Side-chain swaps in a nanobody against a silkworm fatty-acid binding protein

The target is the cytosolic fatty-acid binding proteins domain-containing protein of Bombyx mori.

Target sequence: MSFLGKKYTFDRGENFDEFLKLIGLPEDQIQKHFQFKPTTTLIKEGDKYKIITVHNDDTKETVFESGVPFDETIDGGLKLKTTYTVDGNTVTQVIEHPNGNTTFKREYSDTELKVTITAENWDGTAYQYYNA

Starting nanobody (VHH), numbered sequentially along the chain: EVQLVESGGGVVQPGGSLRLSCAASGFIRNFLLYYWYRQAAGIERELIAAILNKDDTEYVDSVKGRFTISRDNSENTMYLQMNSLRAEDTGLYYCATQVAPYFHLSYKYWGQGTLVTVSS

The two are predicted to dock like this:
């Protein structure tokens, strides 16, 4: 598929700043995050997938099998139960939190990656757009 | 801004019980991870209990079976039930919460601490 191995660079968000403020991230941390545009790449490796994200020269790699829950490590060595599901050009990530799940739906095309962010007990929606 | 306020500390005899509370304010939603830490005199603060998702709690061995971490989302409060207290449990107890919307973007908030003294 043409989207595999392609590098997508963050372009803009819609309602994303509102989302970050709502969840309680301090304003200075939000501003620091947006000083640099992240890039992301989806690679298929046999029966597994890898998402590579680069932000401010920090690289994170996540290896997953479609539909298989696993504990993904976050800052501070803590782990969040995460499931990625691949369906054609769409990769849906569900992250489990004590107060409910958050969903990142990634829709890949040749020129764009659209990320739709929803959460349990939140009636809003946020978006991120990346260009290839 | 997120603020955490602990309460429920005090003086208790060995074998006794205390329930600590941690009230959170400042609009935290679906991304909270919940922690209790304790600090004995002259020792670095240690994580003793955590809620990582709705079905996953973790404890250090020294408190397993005696301490229970819990939360009440309707009151935005977390708790630490401490039973069968020992002299070694004496210390300053801190609640903490972590906002982690991404794997590379997180922030941890701390309370001011509440003192627990276990003595006869």
């Amino acid at each position: 598929m043409s989207f595999l191995g392609k590098k997508y660079t963050f372009d803009r968000g819609e309602n994303f700043d509102e989302f970050l403020k709502l969840i309680g991230l301090p304003e200075d941390q939000i501003q620091k995050h947006f000083q640099f545009k992240p890039t992301t790449t989806l690679i298929k490796e046999g029966d597994k997938y890898k998402i590579i994200t680069v932000h401010n020269d920090d690289t994170k790699e996540t290896v997953f099998e479609s539909g298989v829950p696993f504990d993904e490590t976050i800052d501070g060595g803590l782990k969040l139960k995460t499931t990625y599901t691949v369906d054609g050009n769409t990769v849906t990530q569900v992250i489990e939190h004590p107060n409910g799940n958050t969903t990142f739906k990634r829709e890949y095309s040749d020129t764009e990656l659209k990320v739709t962010i929803t959460a349990e007990n939140w009636d809003g929606t946020a978006y991120q757009y990346y260009n290839a | 801004e997120v603020q955490l306020v602990e309460s429920g500390g005090g003086v208790v005899q060995p074998g006794g019980s205390l329930r600590l509370s941690c009230a959170a304010s400042g609009f935290i939603r679906n991304f909270l991870l919940y922690y209790w830490y304790r600090q004995a005199a002259g020792i670095e603060r240690e994580l003793i209990a955590a809620i990582l998702n709705k079905d996953d709690t973790e404890y250090v061995d020294s408190v397993k079976g005696r301490f229970t971490i819990s939360r009440d989302n309707s009151e935005n409060t977390m708790y630490l039930q401490m039973n069968s207290l020992r002299a070694e449990d004496t210390g300053l107890y801190y609640c903490a919460t972590q906002v982690a919307p991404y794997f590379h973007l997180s922030y941890k908030y701390w309370g001011q601490g509440t003192l627990v003294t276990v003595s006869s």

All structures and binding outcomes here are computed rather than measured.

The first design makes the swap Y102L in CDR3, where Tyr102 lies against target Phe16 and Phe104 and hydrogen bonds to target Gln128. Under Y102L, the predicted affinity moves upward, and this design becomes the incumbent, the best so far and the base for further swaps. Leu102 keeps only the Phe16 contact, but binder Phe103 gains target His55 and Thr59, and binder His104 bonds to target Asp58. The smaller hydrophobic side chain may let its neighbours settle against that target strand.

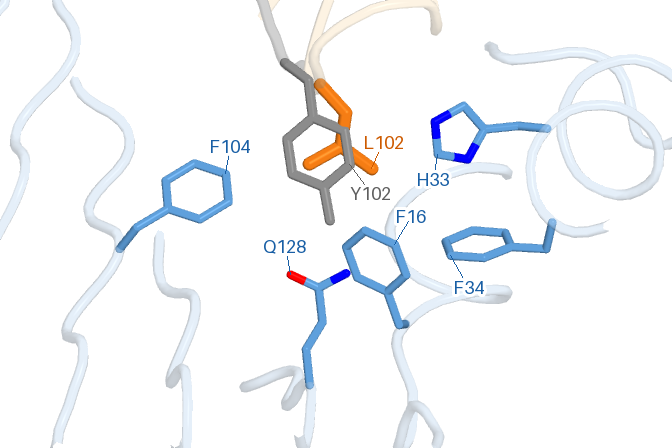
Y102L, with the old side chain gray, the new one orange, and target residues including Phe16, Phe104 and Gln128 blue. The close-ups each come from a single predicted structure, whose polar contacts are dashed; the description keeps to bonds found in a majority of the models.

P101A replaces the adjacent CDR3 proline, which rests on target Leu20, Ile23 and Leu25. The predicted affinity of this variant comes out behind the incumbent's, and the proline stays. Alanine only grazes those residues, and binder Phe31 loses target Phe19 and Thr102. The proline ring probably both fills this hydrophobic patch and steadies the loop.

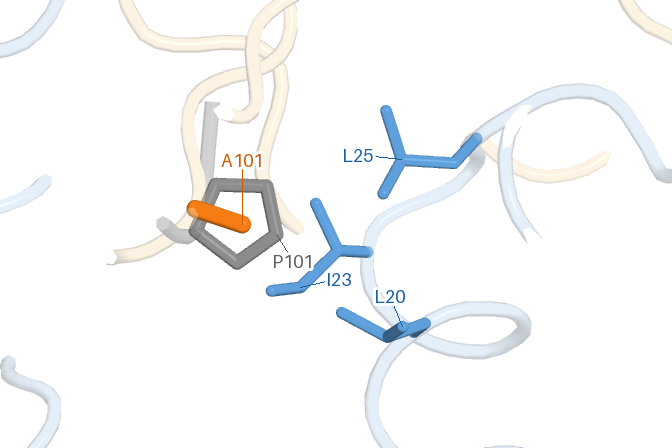
P101A beside target Leu20, Ile23 and Leu25.

N30G removes a CDR1 side chain that hydrogen bonds to the backbone of target Glu120. With this swap, the binder is expected to bind less strongly, so the incumbent stands. Gly30 merely brushes target Asn99, while binder Phe31 loses target Phe19 and binder Pro101 loses target Leu20 and Leu25. In this pose, the asparagine seems to be a tether that supports packing elsewhere.

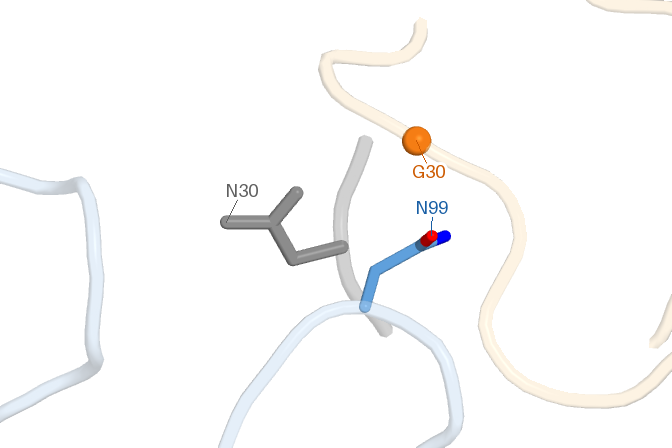
N30G near target Asn99, with the old binder laid onto the new pose.

The next design combines L32E in CDR1 with N53G and K54P in CDR2. Asn53 lies against target Glu96 and His97, while Leu32 skims target Ile23 and Pro98, and Lys54 skims target His97 and Pro98. Under these swaps, the modelled affinity rises, and all three enter the incumbent. The binder shifts its pose: Pro54 sits on target Leu80 and Pro98, Glu32 and Gly53 lightly touch target Leu78, and binder Asn30 leaves target Glu120 for His97 and the Gly100 backbone. Proline plausibly suits that nonpolar surface, but no single swap can be credited.

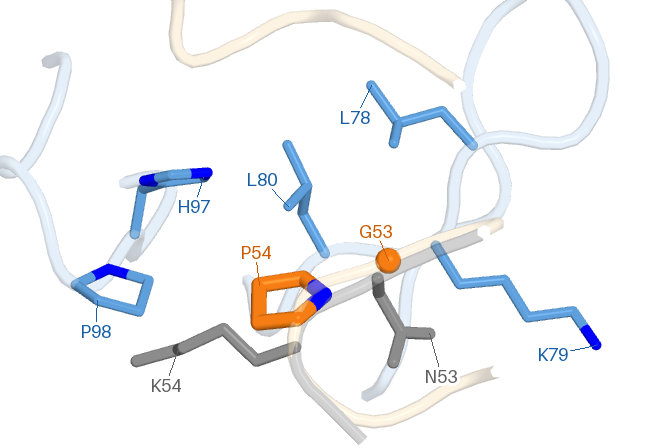
K54P and N53G near target Leu78, Lys79, Leu80, His97 and Pro98, with the old binder laid onto the new pose.

H104G removes a CDR3 ring that leans on target His55, at a residue whose backbone bonds to target Asp75. The computed affinity of the variant comes out about even with the incumbent's, and His104 is retained. Gly104 hardly reaches His55, though the backbone of binder Phe103 gains a hydrogen bond to it. That bond may offset the packing lost here and at binder Leu102 and Phe103.

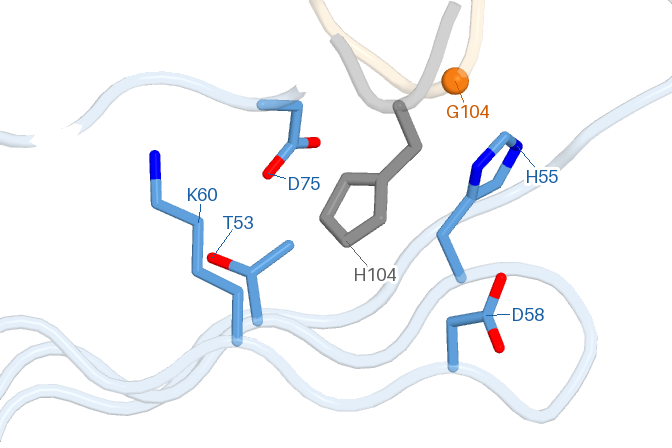
H104G with target His55, Asp58 and Asp75.

L33Y changes a CDR1 leucine seated on target Gly76 and Leu78. So edited, the binder is predicted to bind far less strongly, and the swap is dropped. Tyr33 contacts target Leu78, Leu80 and Pro98 and bonds to target His97, but the pose shifts. Binder Asn30 loses its packing on His97 and its bond to target Gly100, and binder Phe31 leaves Leu80. The larger ring apparently wins its contacts at its neighbours' expense.

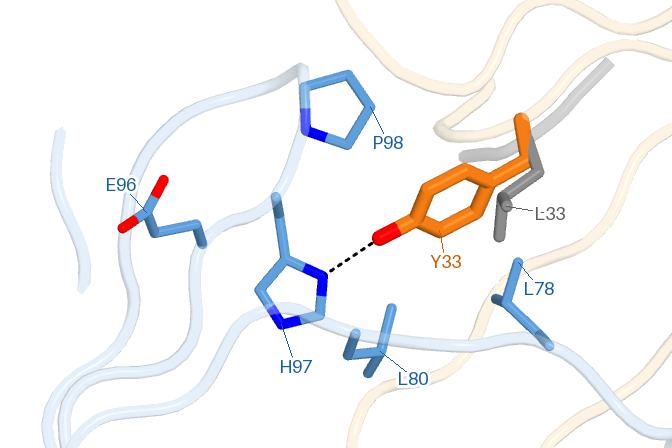
L33Y among target Leu78, Leu80, His97 and Pro98, with the old binder laid onto the new pose.

N30G is tried again, now that Asn30 lies against target His97 and bonds to it and to the backbone of target Gly100. Under N30G, the predicted affinity moves upward, giving a new incumbent. Gly30 bonds to His97 through its backbone, binder Phe31 gains contact with that same histidine, and binder Leu102 regains target Phe16. Glycine may let CDR1 fit more closely in the shifted pose, where there is no longer a tether to target Glu120 to lose.

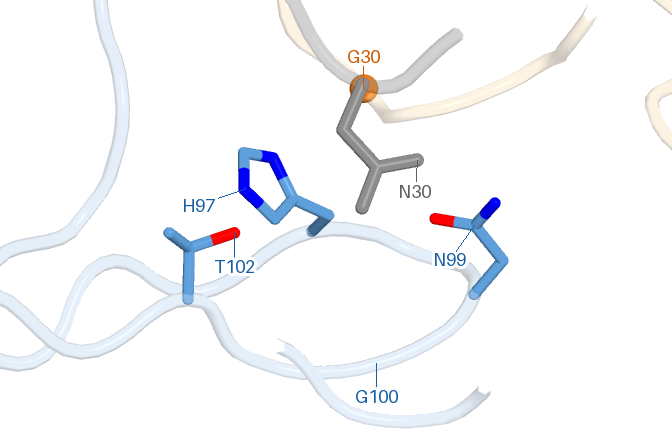
N30G beside target His97, Asn99, Gly100 and Thr102.

P54L in CDR2 comes with V99P and L105M in CDR3. Pro54 touches target Leu80 and Pro98, Val99 touches target Ile23 and Leu25, and Leu105 touches target Leu25 and His33. The variant's modelled affinity falls far behind the incumbent's, and none of the swaps is kept. Leu54 meets target Asp71, Lys79 and Leu80, Pro99 meets only target Gly24, and Met105 adds target Gln29. Lost packing at binder positions 54 and 99, or changed loop shapes, could be responsible, but the effects cannot be separated.

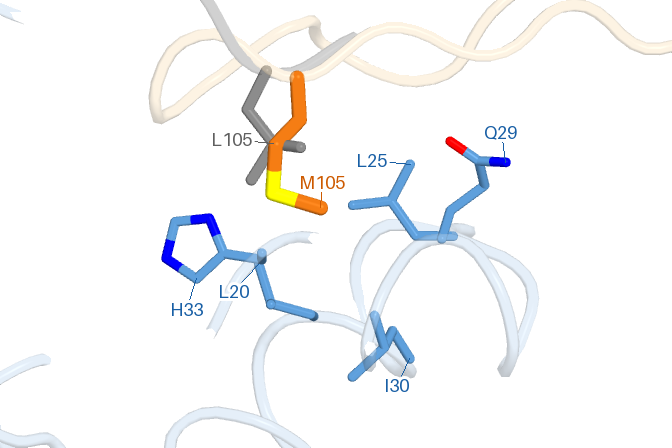
L105M near target Leu25, Gln29 and His33.

Another design joins I28P and R29K in CDR1 with D56M in CDR2. The Ile28 backbone bonds to target Asn99, Arg29 lies along target Ile23, and Asp56 forms a salt bridge with target Lys79. With these swaps, the binder is expected to bind much more weakly, and the incumbent stays. The variant cannot be placed reliably on the target, so its contacts are unknown. Proline restricts the backbone and methionine cannot form the salt bridge, and either might contribute.

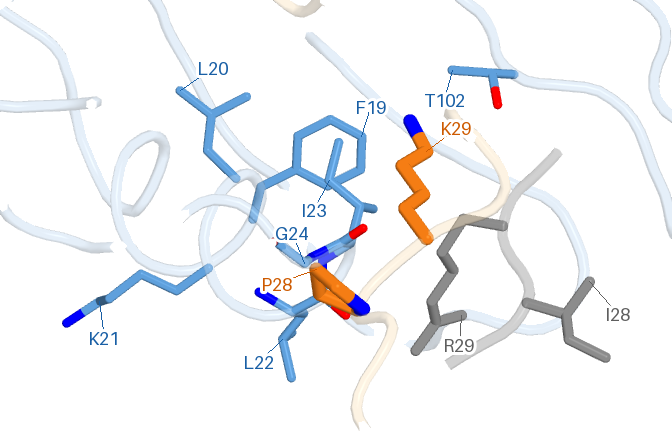
R29K and I28P near target Leu22, Ile23 and Gly24, with the variant laid onto the earlier design's pose.

E32W replaces a CDR1 glutamate that only grazes target Ile23 and Leu78. Under E32W, the computed affinity drops sharply, so Glu32 remains. Trp32 makes only glancing contact with those residues and target His97, while binder Arg29 loses Ile23 and binder Ala100 trades target Asp75 for Leu78. The bulk may disturb nearby loops, though the contacts do not explain so large a loss.

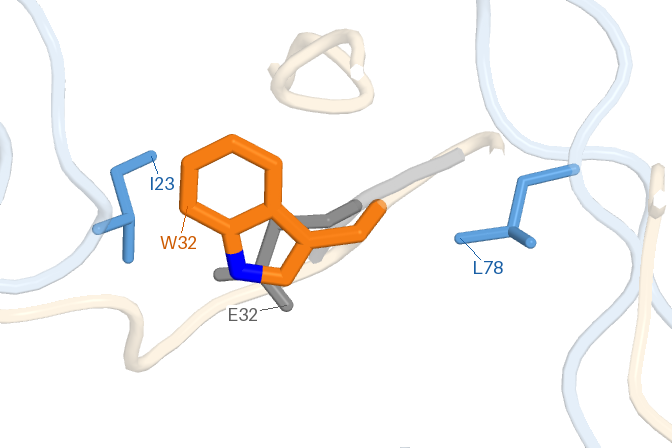
E32W with target Ile23 and Leu78.

F27W, L52M and H104S alter one residue in each CDR. Phe27 rests on target Leu22, and Leu52 pairs backbone to backbone with target Lys79. His104 now packs against and bonds to target His55 and Asp58, with its backbone bonded to target His33 and Asp75. The predicted affinity comes out far behind the incumbent's, and the design is set aside. Trp27 finds no stable contact, Met52 keeps the backbone pairing and touches target Gly77, and Ser104 retains only packing on His55. The losses at 27 and 104 are both plausible causes, although removing the histidine was tolerated earlier, when it made fewer bonds.

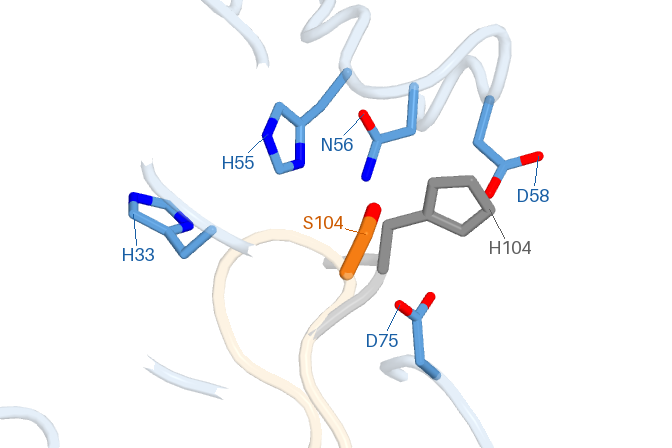
H104S among target His33, His55, Asp58 and Asp75.

I28L and Y35R in CDR1 accompany F103P in CDR3. Ile28 has its backbone bond to target Asn99, Tyr35 skims target Gly76, and Phe103 spreads over target Thr53, His55, Asp58, Thr59 and Lys60. So edited, the binder is predicted to bind far less strongly, and the incumbent holds. The pose shifts, Leu28 loses the backbone bond, Arg35 meets target Leu78, and Pro103 keeps only Lys60. Losing the broad aromatic contact is a likely contributor, though it is not tested alone.

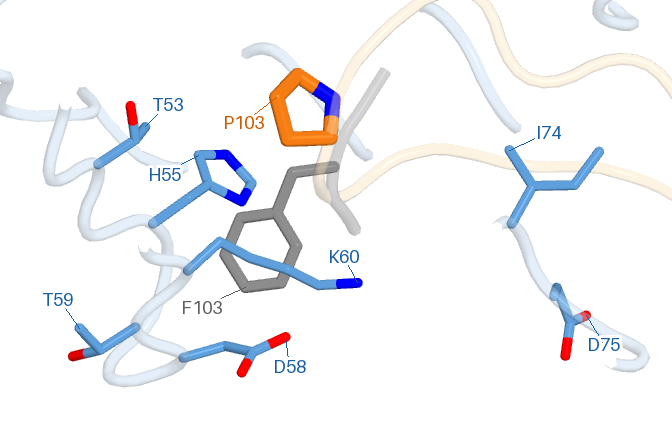
F103P against target Thr53, His55, Asp58, Thr59 and Lys60.

G30L in CDR1 is combined with L102F and H104G in CDR3. Gly30 bonds to target His97, Leu102 touches target Phe16, and His104 holds its network around target His55 and Asp58. Under these swaps, the modelled affinity moves downward, and none is carried forward. Leu30 keeps the backbone bond and adds target Asn99, Phe102 moves to target Ile74, Ile95 and Phe104, and Gly104 keeps only its backbone bond to target Asp75. A preference for leucine over a ring at 102 would agree with Y102L, but the other swaps may matter as much.

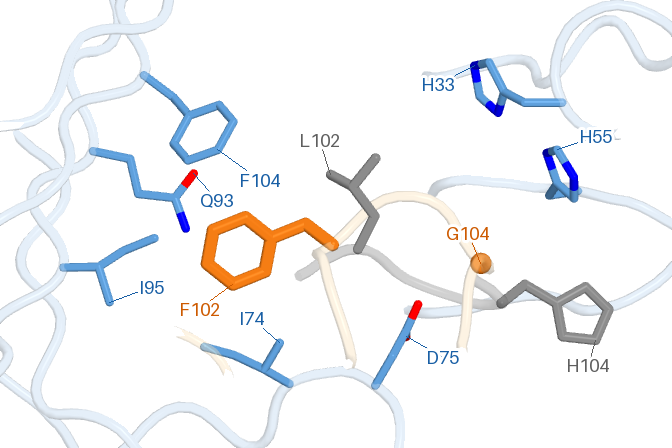
L102F and H104G with target His55, Ile74, Asp75, Ile95 and Phe104.

Y109I replaces a CDR3 tyrosine that lies on target Pro26 and bonds to the backbone of target Gly24. The variant's computed affinity comes out far behind the incumbent's, so Tyr109 stays. No dependable bound arrangement emerges. Isoleucine has neither a flat ring nor a hydroxyl, which suggests that the tyrosine's hold on this target loop helps position the binder.

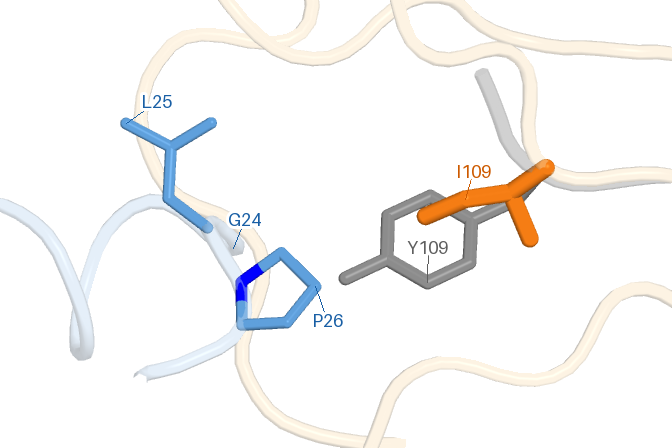
Y109I near target Gly24, Leu25 and Pro26, with the variant laid onto the earlier design's pose.

F31V changes a CDR1 phenylalanine that sits among target Ile23, Leu80, Ile95, His97 and Thr102. With this swap, the binder is expected to bind far less strongly, and Phe31 is retained. Val31 makes no lasting contact, binder Gly30 loses its bond to His97, and binder His104 loses bonds to target His33 and the His55 backbone. Valine is probably too short for this largely hydrophobic pocket, loosening both CDR1 and CDR3.

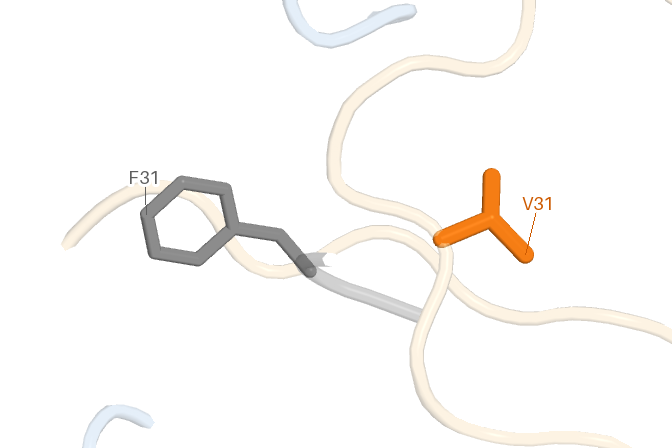
F31V, with the old binder laid onto the new pose and no target residue close enough to be drawn.

The best design overall carries N30G, L32E, N53G, K54P and Y102L. It is predicted to bind far better than the starting nanobody, with a confidently modelled interface.

Final sequence: EVQLVESGGGVVQPGGSLRLSCAASGFIRGFELYYWYRQAAGIERELIAAILGPDDTEYVDSVKGRFTISRDNSENTMYLQMNSLRAEDTGLYYCATQVAPLFHLSYKYWGQGTLVTVSS

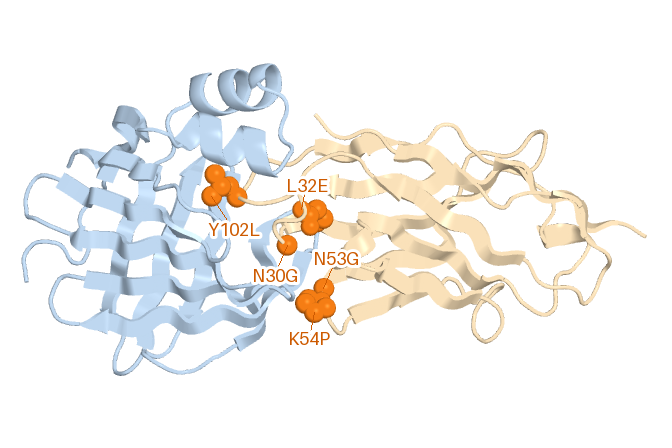
The final complex, with the target pale blue, the binder pale orange and the side chains that differ from the start as orange spheres.

The predictions favor a binder with aromatic anchors: Phe31 in the pocket around target Ile23, Leu80 and Ile95, and Tyr109 at target Gly24 and Pro26. They also favor medium-sized hydrophobic residues, with Pro101 on target Ile23 and Leu25, Leu102 on target Phe16, and Leu33 on target Leu78. Single swaps support each of these choices.

Support for binder Pro54, Val99 and Phe103, and for the salt bridge from Asp56 to target Lys79, comes only from combined swaps and is less certain. Binder His104 is well connected but has not been shown to be essential, and Gly30 is favored only in the pose that arrives with Glu32, Gly53 and Pro54. The predictions argue against shrinking binder residues 31 and 101, giving up the tyrosine at 109, or placing large rings at 32, 33 and 102, even where a ring adds contacts of its own.